A nanobody against a head decoration protein from Eubacteriales

The target is a head decoration protein from Eubacteriales, and the sequence used here may represent one domain of it. Its binding site combines strands that carry several hydrophobic side chains with neighbouring loops and a few acidic residues.

Target sequence: MYAKTVNYDNTPEFLAAEHHVCFSATAVNTGVTADSNGKKWVIAGSLIDANGKVVTVTESSGNYTPSATPVGIAFHTVDVTEGPQPISLMVEGYVIAERLQGANVAGYVASAAFKTALPEIKLR

Starting nanobody (VHH) sequence: QVQLQESGGGLVQPGGSLRLSCAASGFTSSNIYMSWVRQAPGEGREWVSGIKISDGDTDYADSVKGRFTIARDNVKNTLYLLMDSLKSDDTAVYYCAKLDIITTGGYLKIVRSWGQGTQVTVSS

In silico complex, binder last:
Amino acid sequence: MYAKTVNYDNTPEFLAAEHHVCFSATAVNTGVTADSNGKKWVIAGSLIDANGKVVTVTESSGNYTPSATPVGIAFHTVDVTEGPQPISLMVEGYVIAERLQGANVAGYVASAAFKTALPEIKLR
Amino acid sequence: QVQLQESGGGLVQPGGSLRLSCAASGFTSSNIYMSWVRQAPGEGREWVSGIKISDGDTDYADSVKGRFTIARDNVKNTLYLLMDSLKSDDTAVYYCAKLDIITTGGYLKIVRSWGQGTQVTVSS
């Protein structure tokens, strides 16, 4: 019997297919709210801008506005409590929009603006 | 701007071989991902194979594993796709793509380039 637990170690739940391309980048803790233990996290599936900051998305009248143009998706959750930290940044691959991190992100990634910003990130 | 020019396509019989070439010019960086993507008539683009230039890490779509080989001549900045055991399902326009990831002072810039494509037709 094949056990399903084999793939959960480092496979993000937002991946829709095995193909992906990641590069080393730096994430920052700017705007990250500490959890109840005082830790700050960049959560897997977060959109990341060119400065390593998590992108937030606001919605108005069906229009999705990112805080900055994303350059990739954080591949794993990383502790950024102490400041800038290396991350694996996904720049190409297939994603499940509803499993990406953050309010309104699913709607934004379905938009033409997102396809212009990250044309090699495809929805399933 | 990076310029990509594909060549080497043509008409072959099933079981035949072709070598595609992609000459790259323009912007140069150490964080480069190059890939082949194909599009059959009336279908979306399908990723075929890619190579990360920094470490030579290669990957292939399941549909071409064991039959296709991606390679790069770093001196000539030329990407190759060696296609063996061709099938009618391989008929498509094949595009070369280049992804440059540039980091300057923590700022990340991603530059994506596409070629014009070269036709591969597998028919008896």
């Amino acid at each position: 019997m094949y056990a399903k637990t084999v793939n959960y170690d480092n496979t993000p739940e937002f991946l829709a297919a095995e193909h992906h391309v990641c590069f080393s980048a730096t994430a920052v803790n700017t705007g990250v709210t500490a959890d109840s233990n005082g830790k700050k996290w960049v959560i897997a599936g977060s959109l990341i801008d060119a400065n390593g900051k998590v992108v937030t998305v606001t919605e108005s009248s069906g229009n999705y506005t990112p805080s900055a143009t994303p350059v990739g998706i954080a591949f794993h959750t990383v502790d950024v409590t102490e400041g800038p930290q290396p991350i694996s940044l996904m720049v190409e691959g297939y994603v499940i929009a509803e499993r990406l991190q953050g309010a309104n992100v699913a709607g934004y990634v379905a938009s033409a603006a997102f396809k212009t910003a990250l044309p090699e990130i495809k929805l399933r | 701007q990076v310029q990509l020019q594909e060549s080497g396509g043509g008409l072959v019989q099933p079981g035949g071989s072709l070598r595609l070439s992609c000459a790259a010019s323009g912007f140069t960086s150490s964080n480069i991902y190059m890939s082949w993507v194909r599009q059959a008539p009336g279908e979306g683009r399908e990723w075929v194979s890619g190579i990360k230039i920094s470490d030579g890490d290669t990957d292939y779509a399941d549909s071409v594993k064991g039959r296709f080989t991606i390679a790069r001549d770093n001196v000539k900045n030329t990407l190759y796709l060696l296609m063996d055991s061709l099938k009618s399902d391989d008929t498509a326009v094949y595009y070369c793509a280049k992804l440059d990831i540039i980091t300057t002072g923590g700022y990340l810039k991603i530059v994506r380039s596409w070629g014009q494509g070269t036709q591969v037709t597998v028919s008896s």

Every structure and every effect on binding described here is a computer prediction, with nothing measured.

In the starting model, the nanobody's Asn31, Tyr33 and Ile101 gather around target Phe23. Binder Trp47 rests on target His19, and binder Lys52 hydrogen-bonds to the backbone of target Cys22. The CDR3 loop also reaches target Ala50, Val71, Leu89, Val91, Pro119 and Glu120. Each variant adds one nanobody mutation to the current lead, meaning the best design so far, which is initially the starting sequence.

1. How would you characterise the binding outcome of Tyr33 to Glu? Binding is predicted to be impaired. In CDR1, the tyrosine lies against target Val21 and Phe23, whereas the glutamate variant cannot be placed on the target with confidence. A charged carboxylate is probably a poor substitute for an aromatic ring beside these hydrophobic residues. Tyr33 stays.

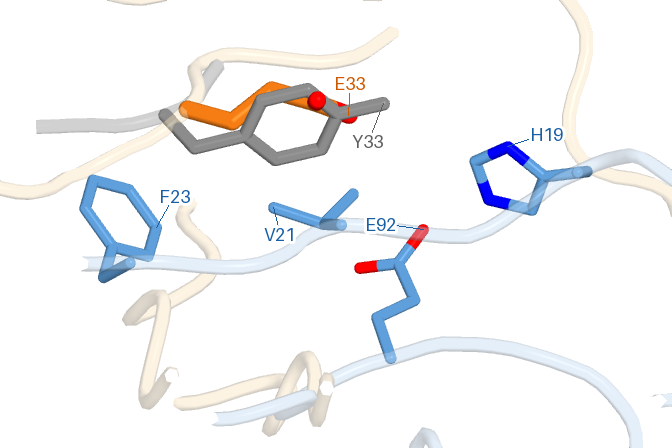
Tyr33 to Glu, overlaid on the earlier design's pose, with the old side chain in gray, the new one in orange and target His19, Val21, Phe23 and Glu92 in blue. Dashes in these pictures mark polar contacts in a single prediction; the text goes by what most predictions agree on, which may be fewer bonds.

2. Does Tyr107 to Trp render the nanobody less effective at binding the target? Yes, it is predicted to be less effective. This CDR3 tyrosine leans on Ala50 in a target loop, and with tryptophan no reliable binding arrangement emerges. The larger double ring may be hard to accommodate against that loop. The starting design remains the current lead.

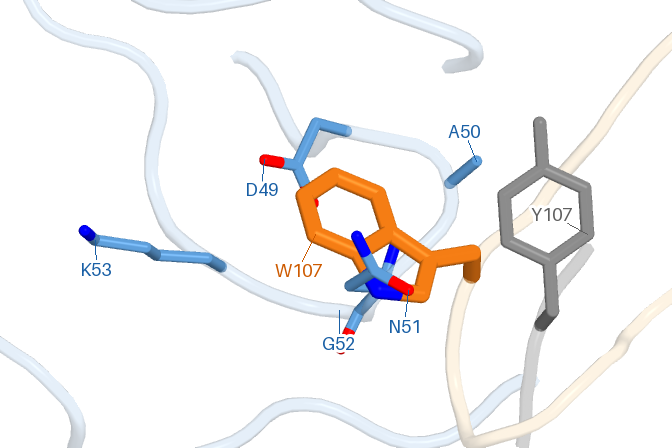
Tyr107 to Trp, overlaid on the earlier design's pose, beside target residues Asp49 through Lys53.

3. Rank Tyr33 to Gly against the current lead: which binds the target more strongly? The current lead does, according to the prediction. Glycine removes the side chain that covers target Val21 and Phe23, and the variant's position on the target becomes uncertain. Lost hydrophobic packing is a likely cause, perhaps compounded by a more flexible backbone. The mutation is dropped.

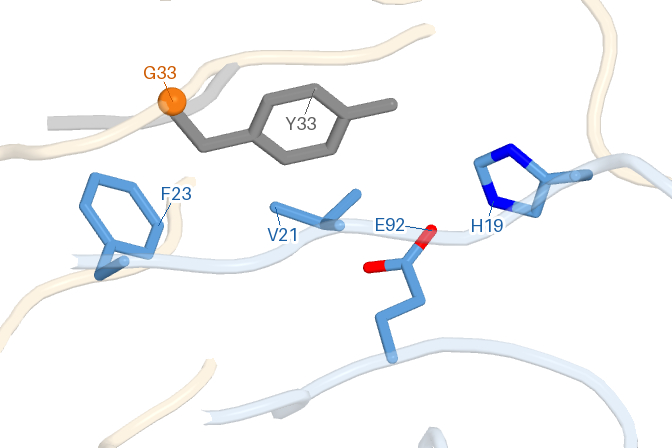
Tyr33 to Gly, superimposed on the earlier design's pose, with target His19, Val21, Phe23 and Glu92.

4. Were the nanobody to carry Tyr107 to Lys, how would it fare relative to the current lead? It is expected to bind better. Lysine keeps the contact with target Ala50 and also reaches target Asn51, while elsewhere binder Arg112 gains a salt bridge to target Glu92. A slender, flexible chain with a polar tip may suit this loop better than a ring, although the new salt bridge could also contribute. This variant becomes the current lead.

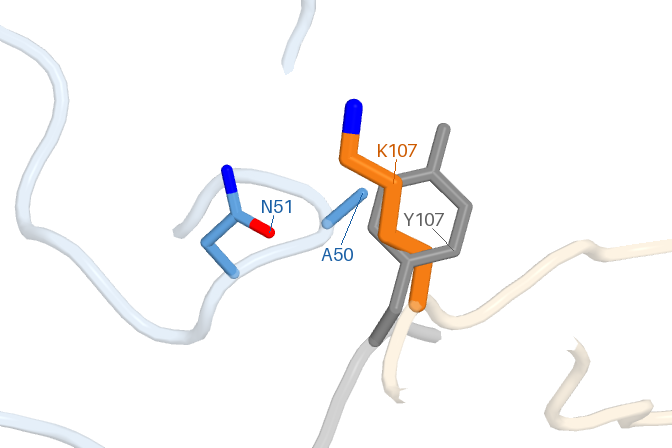
Tyr107 to Lys, next to target Ala50 and Asn51.

5. What is the binding outcome of Ile101 to Leu? Predicted binding improves. In the current lead, this CDR3 isoleucine touches target Phe23 and Val91, while leucine touches only Phe23. Elsewhere, binder Leu99 meets target Val21 and binder Arg112 adds a salt bridge to target Glu120, though binder Lys107 loses target Asn51. Moving the side chain's branch farther from the backbone may let the loop settle more favorably. Leu101 is carried forward.

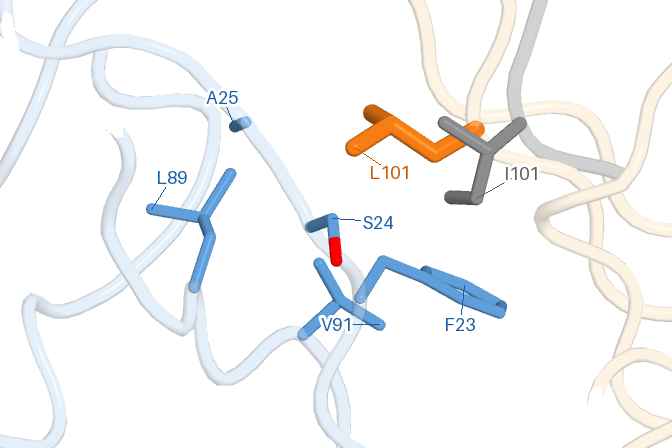
Ile101 to Leu, with target Phe23, Ser24, Ala25, Leu89 and Val91.

6. Does Ile110 to Leu make the nanobody a less effective binder? No, it is modelled as more effective. The isoleucine, also in CDR3, contacts target Val71 and Val91. Leucine retains only Val91, and binder Leu99 loses its contact with target Val21. These losses do not explain the improvement, which may reflect a subtler matter of shape. Leu110 joins the current lead.

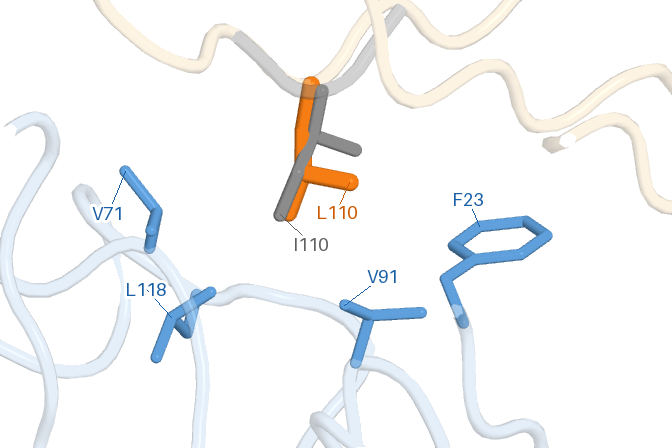
Ile110 to Leu, among target Phe23, Val71, Val91 and Leu118.

7. Which binds more strongly, the Leu101 to His variant or the current lead? The current lead is predicted to be far stronger. Leucine sits against target Phe23, but the histidine variant yields no trustworthy model of the complex. A rigid, polar imidazole probably fits this hydrophobic spot poorly, especially if its nitrogens are buried without hydrogen-bond partners. Leu101 is retained.

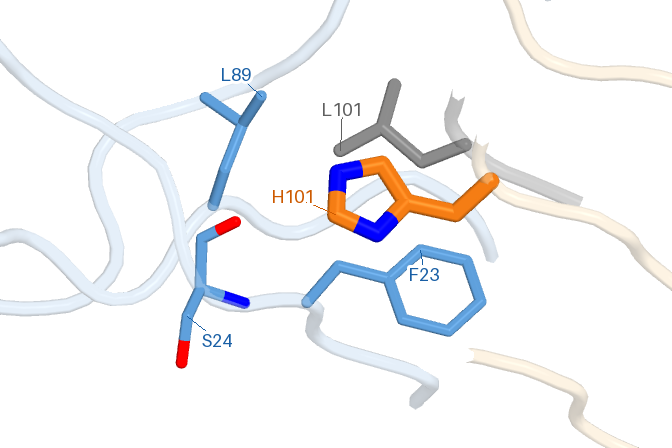
Leu101 to His, near target Phe23, Ser24 and Leu89.

8. If the nanobody carried Leu110 to Met, how would it fare against the target? It is expected to do worse than the current lead. Both side chains touch target Val91, so the contacts alone do not account for the difference. Methionine is more flexible and may pay a higher price for being held in place. The current lead keeps Leu110.

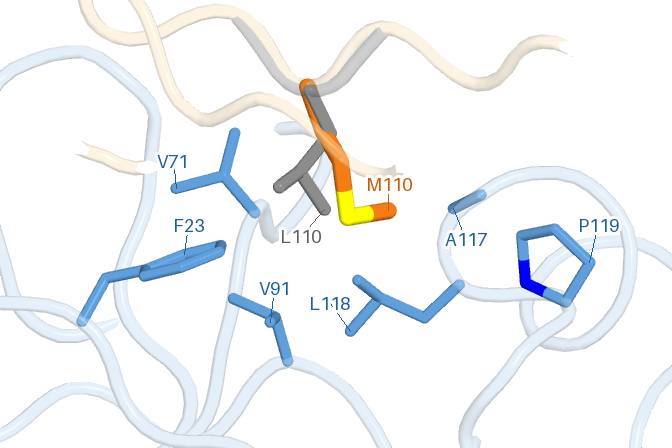
Leu110 to Met, with target residues including Phe23, Val71, Val91 and Leu118.

9. How would you characterise binding after Arg112 to Tyr? It is predicted to be severely impaired. Near the end of CDR3, the arginine forms salt bridges with target Glu92 and Glu120 and also lies against the latter. With tyrosine, the nanobody has no dependable placement. The mutation both removes a positive charge and puts a bulky ring beside acidic residues, so this comparison cannot separate the two effects. Arg112 stays.

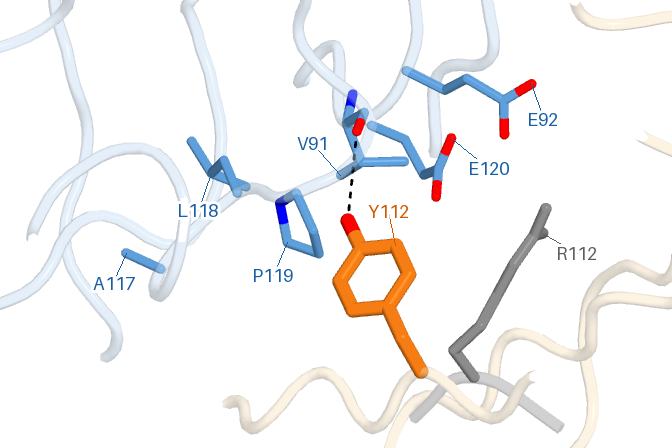
Arg112 to Tyr, with target residues including Glu92, Pro119 and Glu120.

10. Does Asp100 to Glu render the nanobody less effective at binding? No, the computed binding is stronger. This CDR3 aspartate has no consistent contact with the target, and the longer glutamate only grazes target Phe23. Binder Leu110, however, now packs against Phe23 as well. Since the charge is unchanged, the benefit may come indirectly from a small adjustment of the loop. Glu100 is carried forward.

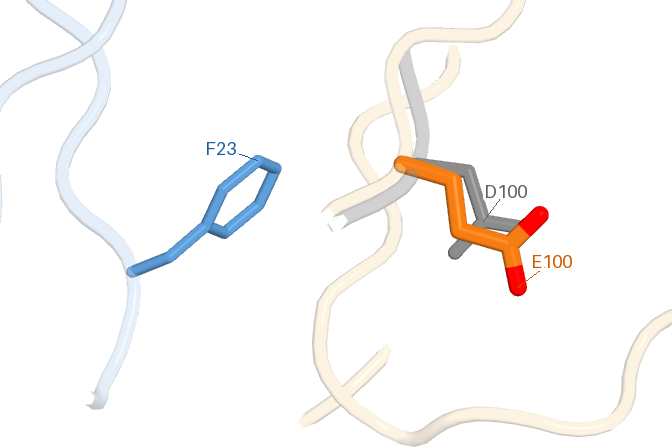
Asp100 to Glu, shown with target Phe23.

11. Rank Ile32 to Leu against the current lead: which binds more strongly? Neither, as they look about equivalent in the prediction. Either side chain at this CDR1 position merely brushes target Phe23. Exchanging similar hydrophobic residues at such a marginal contact plausibly changes little. The current lead keeps Ile32.

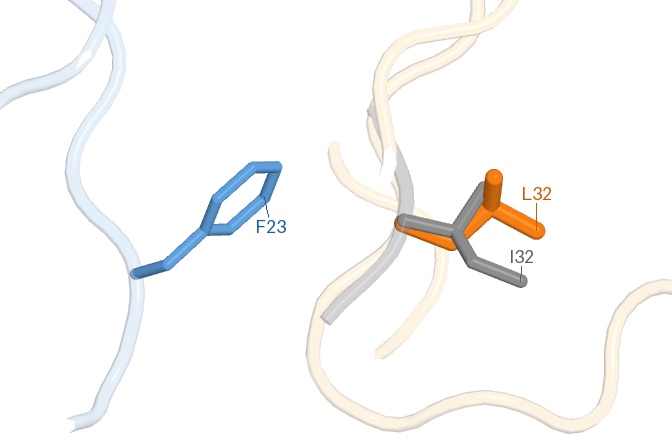
Ile32 to Leu, shown with target Phe23.

12. Were the nanobody to carry Arg112 to Gln, how would it fare? Its predicted binding is roughly on par with the current lead. The salt bridges to target Glu92 and Glu120 give way to a hydrogen bond and packing with Glu120, and binder Asp59 loses its hydrogen bond to target His19. A flexible polar residue therefore seems sufficient here, suggesting that tyrosine suffers in variant 9 more from its ring than from the missing charge. With no gain from the mutation, Arg112 remains.

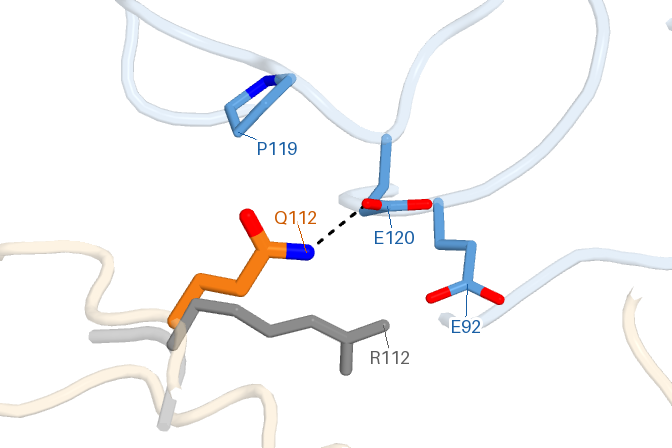
Arg112 to Gln, beside target Glu92, Pro119 and Glu120.

13. What is the binding outcome of Tyr33 to Met? Modelled binding is greatly impaired. Methionine still touches target Val21 and Phe23, just as tyrosine does, so no missing partner explains the drop. Hydrophobic character alone appears insufficient, and the broad, rigid tyrosine ring or its hydroxyl may provide a fit that a thin chain cannot. The mutation is set aside.

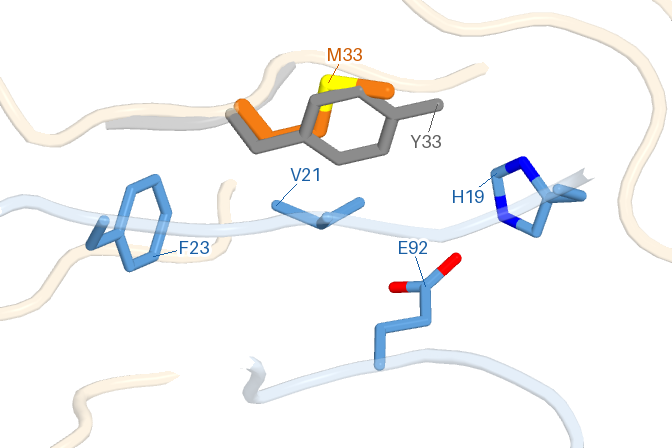
Tyr33 to Met, with target His19, Val21, Phe23 and Glu92.

14. Does Tyr33 to Gly, now made in the current lead, render the nanobody less effective? Yes, it is predicted to be far less effective. As in variant 3, the ring that meets target Val21 and Phe23 is removed and the complex cannot be modelled with confidence. The mutations adopted in CDR3 apparently do not compensate for its absence. Tyr33 is kept.

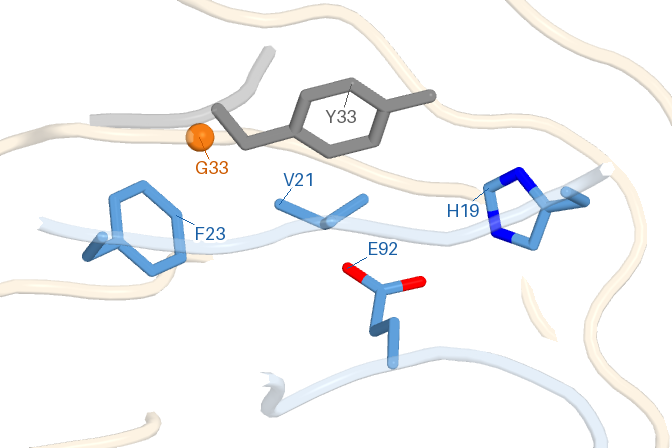
Tyr33 to Gly, overlaid on the earlier design's pose, near target His19, Val21, Phe23 and Glu92.

15. Between the Leu108 to Tyr variant and the current lead, which binds more strongly? Neither stands out in predicted binding. This CDR3 leucine contacts target Ala50 and Val71, and its backbone hydrogen-bonds to that of Ala50. Tyrosine preserves both Ala50 interactions, trades Val71 for target Ala25 and adds a hydrogen bond to the backbone of target Thr26. Binder Lys107 also regains target Asn51. The gains and the loss may offset each other around an unchanged backbone link, and Leu108 stays.

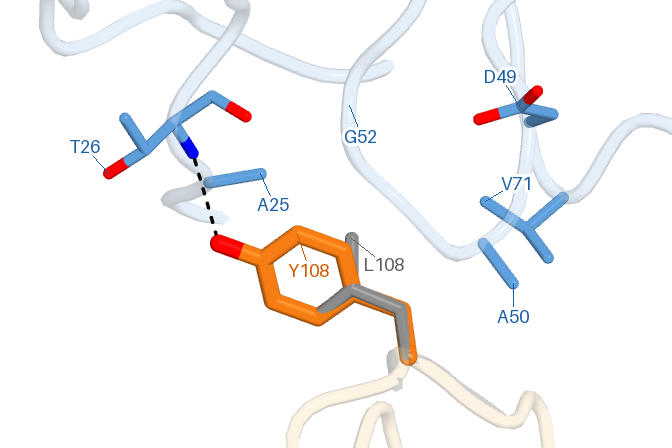
Leu108 to Tyr, with target residues including Ala25, Thr26, Ala50 and Val71.

16. Were the nanobody to carry Leu101 to Gln, how would it compare with the current lead? It is expected to bind worse. Glutamine keeps leucine's contact with target Phe23 and adds a hydrogen bond to the backbone of target Ser24. However, binder Asn31 loses its own bond to that backbone, and binder Asp59 loses its bond to target His19. The new bond may simply replace an existing one while putting a polar group in a hydrophobic spot. Leu101 is retained.

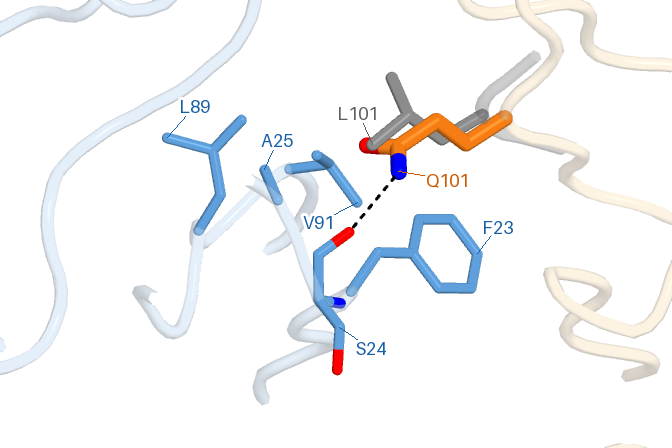
Leu101 to Gln, with target Phe23, Ser24, Ala25, Leu89 and Val91.

The best design overall carries Asp100 to Glu, Ile101 to Leu, Tyr107 to Lys and Ile110 to Leu, all in CDR3. It is predicted to bind far better than the starting nanobody, and its interface is modelled with confidence.

Final nanobody sequence: QVQLQESGGGLVQPGGSLRLSCAASGFTSSNIYMSWVRQAPGEGREWVSGIKISDGDTDYADSVKGRFTIARDNVKNTLYLLMDSLKSDDTAVYYCAKLELITTGGKLKLVRSWGQGTQVTVSS

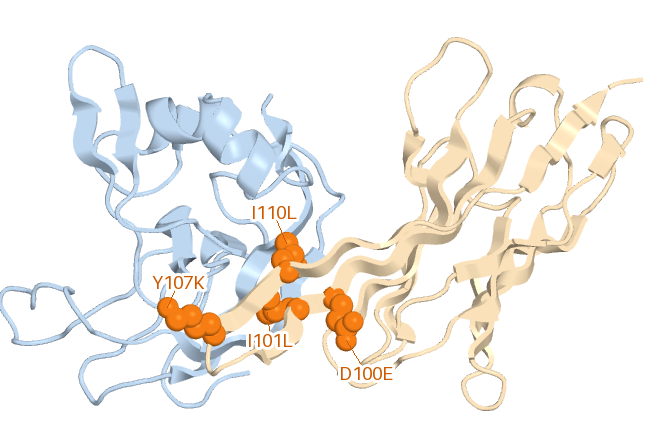
The whole final complex, with the target in pale blue, the nanobody in pale orange and the side chains that differ from the start as orange spheres.

The predictions favor a binder that covers the hydrophobic strand surface formed by target Val21, Phe23 and Val91. Binder Tyr33, Leu99, Leu101 and Leu110 do this together, and all of them meet Phe23. Shape appears to matter as well as hydrophobicity: tyrosine is preferred at position 33, and leucine outranks isoleucine at both 101 and 110. Around this core, binder Asn31, Lys52 and Leu108 hydrogen-bond to the target backbone, while binder Trp47 and Asp59 engage target His19, though no variant isolates the value of these contacts.

Elsewhere on the binder, the predictions favor flexible polar side chains: lysine at 107 beside target Ala50, glutamate over aspartate at 100, and arginine or glutamine at 112 facing target Glu120. Position 108 accepts leucine or tyrosine, and position 32 accepts isoleucine or leucine. The models argue against glutamate, glycine or methionine at 33, polar histidine or glutamine at 101, methionine at 110, and bulky aromatic rings at 107 and 112.